Target, UPF0235 protein MBMB1_0306 from Methanobacteriales (possibly a single domain of it): MQAVKTTPQGITVMIEVSPKSDQFQITGYNKWRKTLEVKIKSPPTKGKANKELMKEFSQLTGHITDIVTGHKSRQKTILIHDMDEKSFNKILKDLNLIFD

Starting binder, a nanobody numbered sequentially along its chain: QVQLVESGGGLVQAGGSLRLSCAASGFTIDYNNMAWYRQAPGKEREWVAAISFDGSLTRYADSVKGRFTISRDNAKNTVYLQMNSLKPEDTAVYYCNVDLPDDDDYLRSYWGQGTQVTVSA

This is the structural model for those sequences.
Amino acid sequence: MQAVKTTPQGITVMIEVSPKSDQFQITGYNKWRKTLEVKIKSPPTKGKANKELMKEFSQLTGHITDIVTGHKSRQKTILIHDMDEKSFNKILKDLNLIFD
Amino acid sequence: QVQLVESGGGLVQAGGSLRLSCAASGFTIDYNNMAWYRQAPGKEREWVAAISFDGSLTRYADSVKGRFTISRDNAKNTVYLQMNSLKPEDTAVYYCNVDLPDDDDYLRSYWGQGTQVTVSA
Repeated sequence: MQAVKTTPQGITVMIEVSPKSDQFQITGYNKWRKTLEVKIKSPPTKGKANKELMKEFSQLTGHITDIVTGHKSRQKTILIHDMDEKSFNKILKDLNLIFD
Repeated sequence: QVQLVESGGGLVQAGGSLRLSCAASGFTIDYNNMAWYRQAPGKEREWVAAISFDGSLTRYADSVKGRFTISRDNAKNTVYLQMNSLKPEDTAVYYCNVDLPDDDDYLRSYWGQGTQVTVSA
């Protein structure tokens, strides 16, 4: 999946965020934009959305998460520290998120 | 203006304890993961510990696990490093670190001036 790239610090994941949803949820993959589609509960206020993303991806993976780019945008790149692509793809598969 | 100010360093005997503080200004730490690094003479700066923005996850270098504890007090905009069972090899300048977005929306690392910790035999 082209949304996920390996770096020396871990992995980066390109995401597109939809705010003000009922729950946090990874919902799919946009092949056109090459982004993982993510719904969040927080309003579009930039500080709250970024906090929710860092908290939820850190809880999902067990690894500290930063927002690397797109702090003010719905299109963001996150860094998940000390994680590899294989482990992240297994997490997605365990959530029944299988992307061609 | 972003500023990090470390304090609490000093001279201590092996087996002793110190508590370092990092007071932040120009931003609020409650939106940011925070870290401690150290640099001994003649060595590269090395990561020591990190804490997530909400304190729910902490990580430690193997060399300090079980002896050091990172914590945060968001109300005081301050991060702490409790260092117990200190060894001579812990002698270093200790730096507080945060990564914040710059005007171009890329993360940039910010560092304090550091606080000296010296552990004598």

The site spans a target helix (K51, M54, K55, S58), a loop (G62 to I64), a strand (T65 to T69) and a second loop (G70 to K72). The binder's Y31 and F53 face the helix, L57 and R59 meet the first loop, N33 hydrogen-bonds to the strand, and CDR3 covers the strand and second loop. All structures and binding effects here are computed, not measured. Each variant is built on the incumbent, the best design so far.

The L57R/Y106N variant shows sharply reduced predicted binding. In CDR2, L57 rests against target G62, H63 and I64, while CDR3's Y106 covers target T69. Both give way to more polar side chains, and no reliable binding pose emerges.

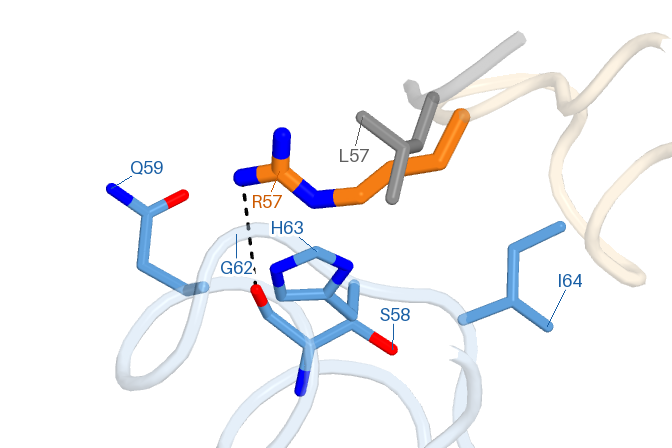
L57R beside target G62, H63 and I64, with the old side chain gray, the new one orange and the target blue. In every panel, a dashed line is a polar contact in that particular model; the description keeps to bonds found in a majority of the models.

Applied to the incumbent, F53Y with Y106P strongly disfavors modelled binding. CDR2's F53 lies across target K51, M54 and K55, where tyrosine adds a hydroxyl, and proline constrains the CDR3 backbone. Either could explain why the complex cannot be placed with confidence.

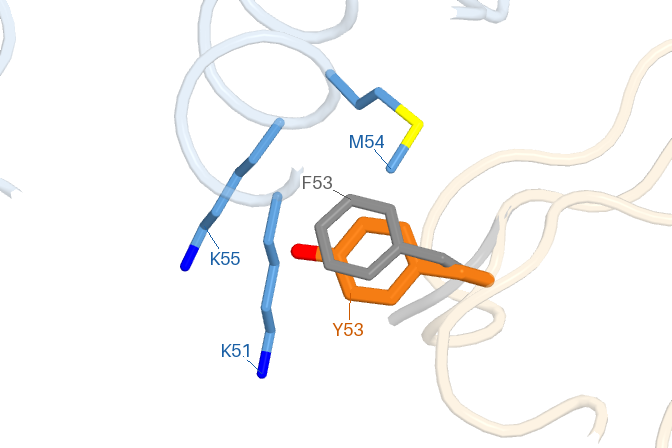
F53Y with target K51, M54 and K55.

F53L and D105Q on the binder: predicted binding flat against the incumbent, which stays. Leucine keeps all three helix contacts, suggesting that a ring is not essential there. Q105 gives up the aspartate's hydrogen bonds to target G70 and H71, though the binder's D104 gains one to the backbone of target K72.

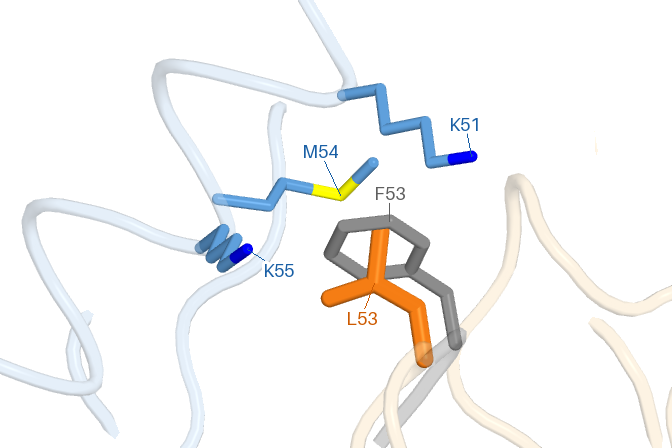
F53L with target K51, M54 and K55.

Change: F53D and R59Y. Expected hold on the target: far looser. Aspartate puts a charge against target M54, and a bulky ring replaces the arginine lying on target I64. The pose is uncertain, but nearby target lysines evidently do not make an acid sufficient in this pairing.

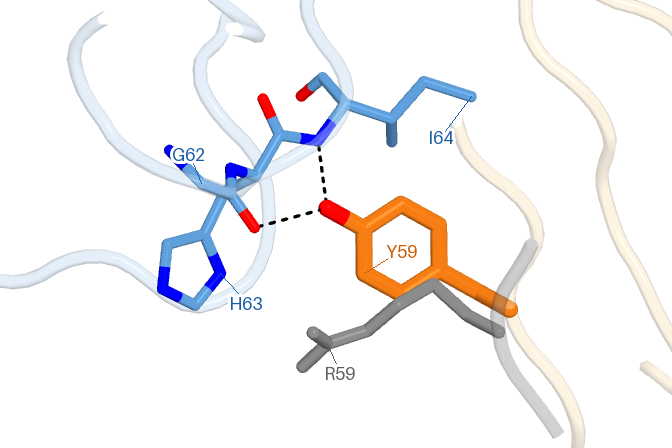
R59Y with target G62, H63 and I64.

The R59N/D105L variant shows essentially unchanged predicted binding and is not kept. N59 only grazes target G62 and I64, and L105 loses the hydrogen bonds to target G70 and H71. The binder's D104 now bonds to H71, possibly compensating.

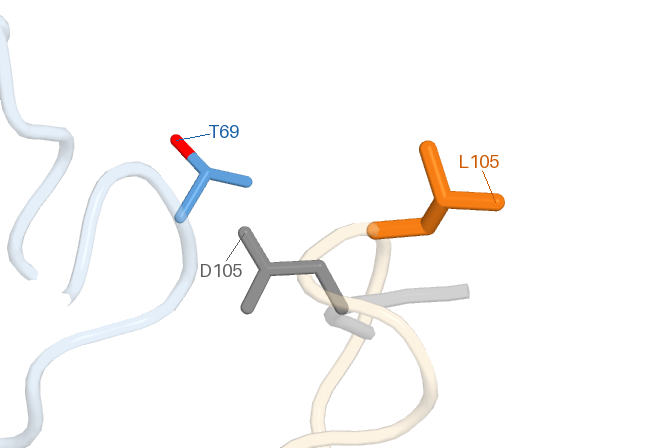
D105L near target T69, with the incumbent overlaid on the variant's pose.

Applied to the incumbent, I51P with D54E heavily disfavors predicted binding. These CDR2 residues only brush target I64 and K55, respectively, yet the variant has no dependable pose. Proline removes a backbone NH and may distort the loop.

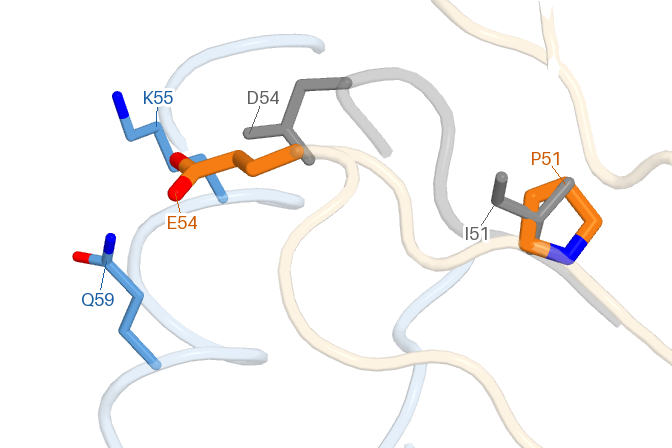
D54E and I51P, overlaid on the incumbent's pose, with target K55 and Q59.

R59P and Y106K on the binder: predicted binding up, making this the new incumbent. P59 keeps the contact with target I64, and the binder's S52 joins it. K106 leaves target T69 and just skims V68. A compact, nonpolar proline plausibly suits the isoleucine, though the gain belongs to the pair.

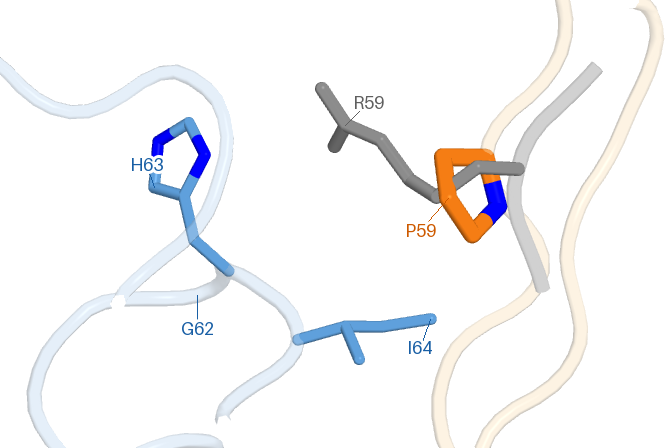
R59P with target G62, H63 and I64.

Change: D54N and L57Q. Modelled hold on the target: looser. The binder adopts a different pose, with N54 bonding to the backbone of target Q59 and the binder's Q57 lying against target L60 and L95. Losing the leucine's fit over target S58 and G62 to I64 may free it to move.

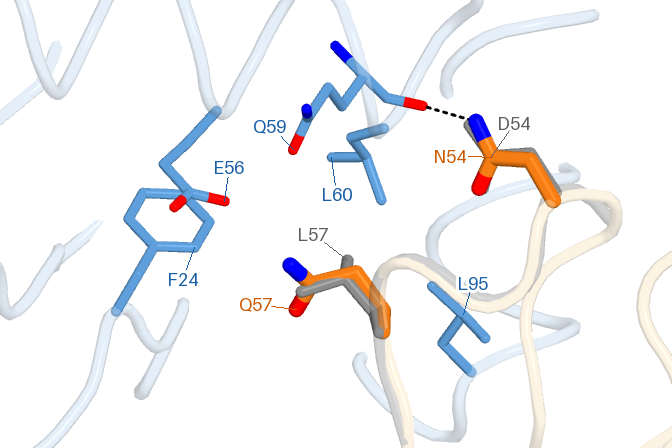
L57Q and D54N with target F24, E56, Q59, L60 and L95, the incumbent overlaid on the variant's pose.

The P101D/D105Y variant shows greatly reduced predicted binding. CDR3's P101 rests on target H71, and D105 hydrogen-bonds to that histidine and the loop backbone. Changing both probably disrupts the grip on this loop, although no trustworthy pose is available to check.

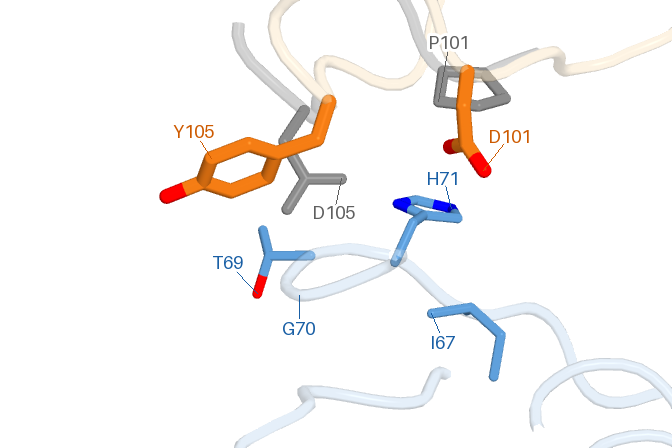
D105Y and P101D, overlaid on the incumbent's pose, with target I67, T69, G70 and H71.

Applied to the incumbent, L57H with D105N strongly disfavors computed binding. H57 loses target H63 but bonds to the backbone of target S58, and N105 makes hydrogen bonds along target G70 to K72. These contacts look favorable and do not explain the drop.

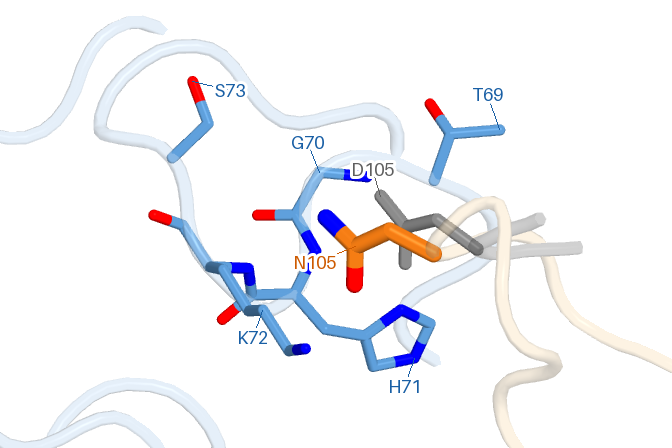
D105N with target T69 to S73.

P59Y and D105I on the binder: predicted binding far down. Tyrosine again brings bulk beside target I64, and isoleucine cannot supply the aspartate's side-chain hydrogen bonds. As with the earlier tyrosine at binder position 59, the pose is unresolved.

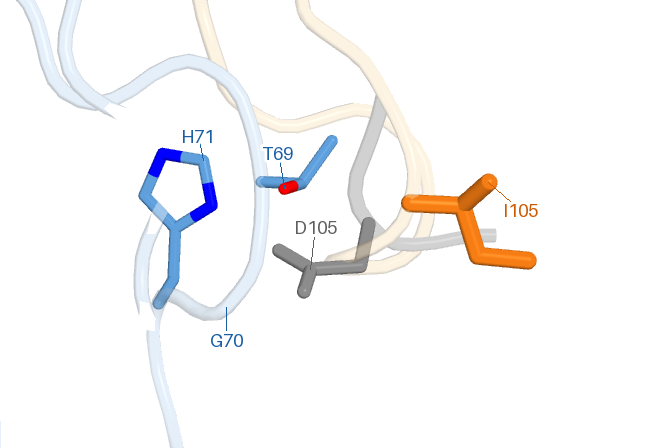
D105I, overlaid on the incumbent's pose, with target T69, G70 and H71.

Change: D54G and D105E. Expected hold on the target: much looser. Both charge and reach may matter at the target's G70–H71 loop, and glutamate keeps the first while extending the second. Glycine may also slacken CDR2. With no credible pose, the cause stays open.

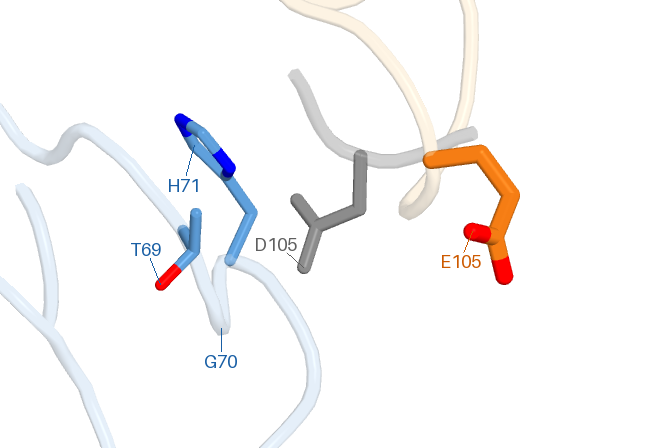
D105E, overlaid on the incumbent's pose, with target T69, G70 and H71.

The N32H/L107N variant shows improved predicted binding and becomes the incumbent. In CDR1, position 32 makes no lasting target contact before or after. In CDR3, N107 trades leucine's packing against target D66 and V68 for hydrogen bonds to the I67 backbone and to H71. The binder's D99 also no longer sits close to the like-charged target D66. Better polar pairing is a likely reason, though an indirect effect of H32 remains possible.

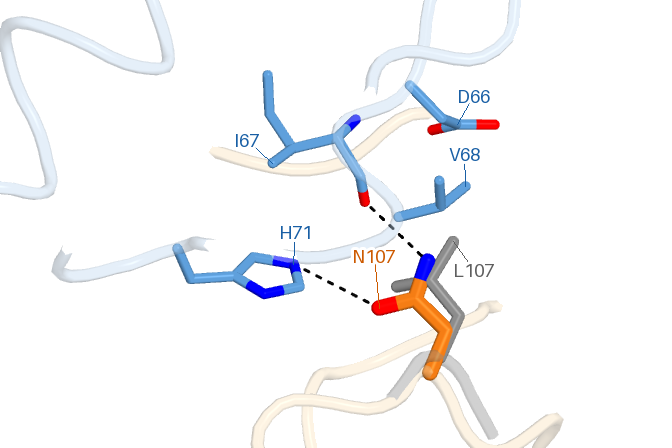
L107N with target D66, I67, V68 and H71.

Applied to the incumbent, L57A with D105K markedly disfavors predicted binding. Alanine retains just a faint contact with target I64, and K105 drops the bonds to target G70 and H71. The binder's D104 steps in there, apparently without offsetting the combined losses.

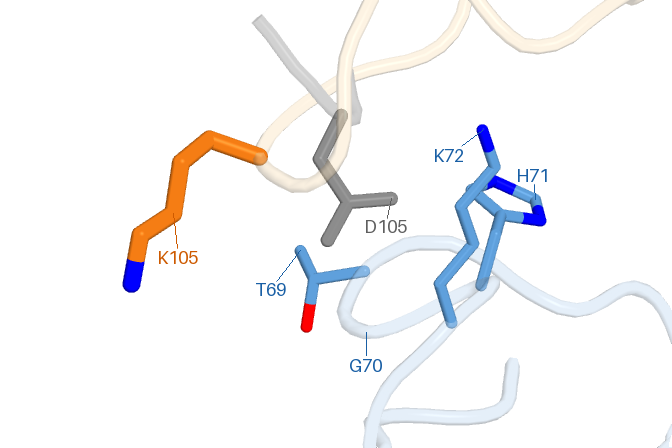
D105K with target T69 to K72.

S52T and D54T on the binder: modelled binding steeply down, with no settled pose. S52 sits against target I64 and D54 at the edge of target K55. Two branched side chains may crowd or reshape this CDR2 turn.

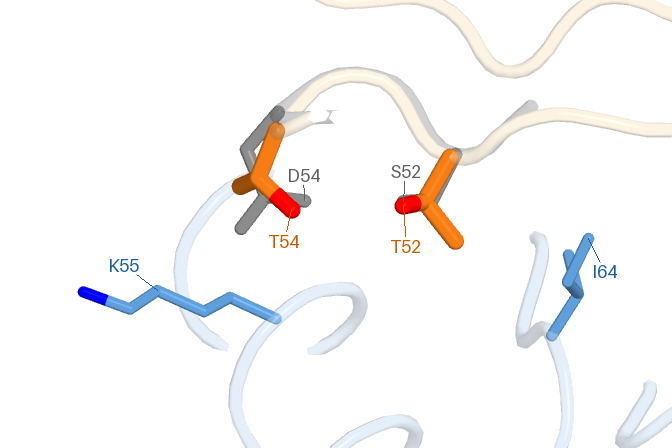
S52T and D54T, overlaid on the incumbent's pose, with target K55 and I64.

Change: Y31S and A50S. Predicted hold on the target: tighter, so both are kept. In CDR1, S31 replaces the ring's packing against target K51 with a hydrogen bond, a natural match for lysine. CDR2's position 50 stays in marginal contact with target I64. The new bond is the visible difference, but neither substitution is tested alone.

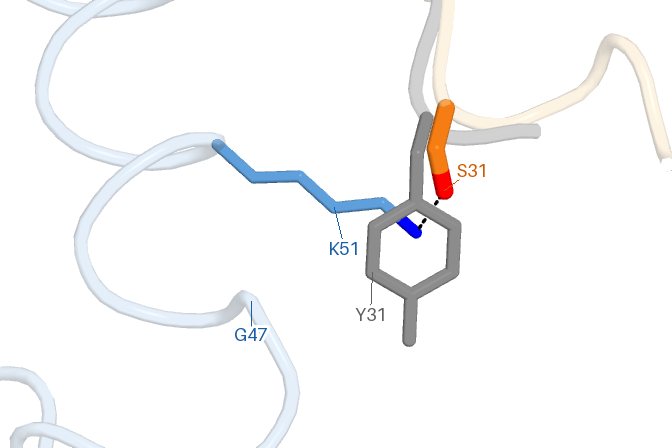
Y31S with target G47 and K51.

The best design overall carries Y31S, N32H, A50S, R59P, Y106K and L107N. It is predicted to bind far better than the start, and its modelled interface is confident.

Final sequence: QVQLVESGGGLVQAGGSLRLSCAASGFTIDSHNMAWYRQAPGKEREWVASISFDGSLTPYADSVKGRFTISRDNAKNTVYLQMNSLKPEDTAVYYCNVDLPDDDDKNRSYWGQGTQVTVSA

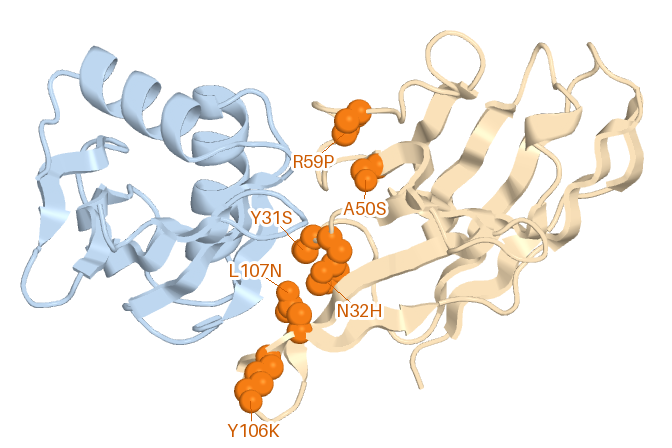
The final complex, with the target pale blue, the binder pale orange and side chains that differ from the start as orange spheres.

The predictions favor nonpolar cover on the target's helix and first loop: phenylalanine or leucine at binder position 53 over M54 and its neighboring lysines, leucine at 57 over S58 and G62 to I64, and compact S52 and P59 around I64. Elsewhere they favor short hydrogen-bonding side chains: binder S31 for target K51, N33 for T65 and D66, N107 for I67 and H71, and D105 for G70 and H71, with P101 resting on that histidine. D105 is replaced without predicted loss only in two variants where neighboring D104 bonds to the same loop.

Because substitutions come in pairs, the cautions are inferences. The predictions disfavor replacing binder L57 or D54, tyrosine or aspartate at 53, tyrosine at 59 and proline at 51. They also suggest keeping binder acids away from target D66.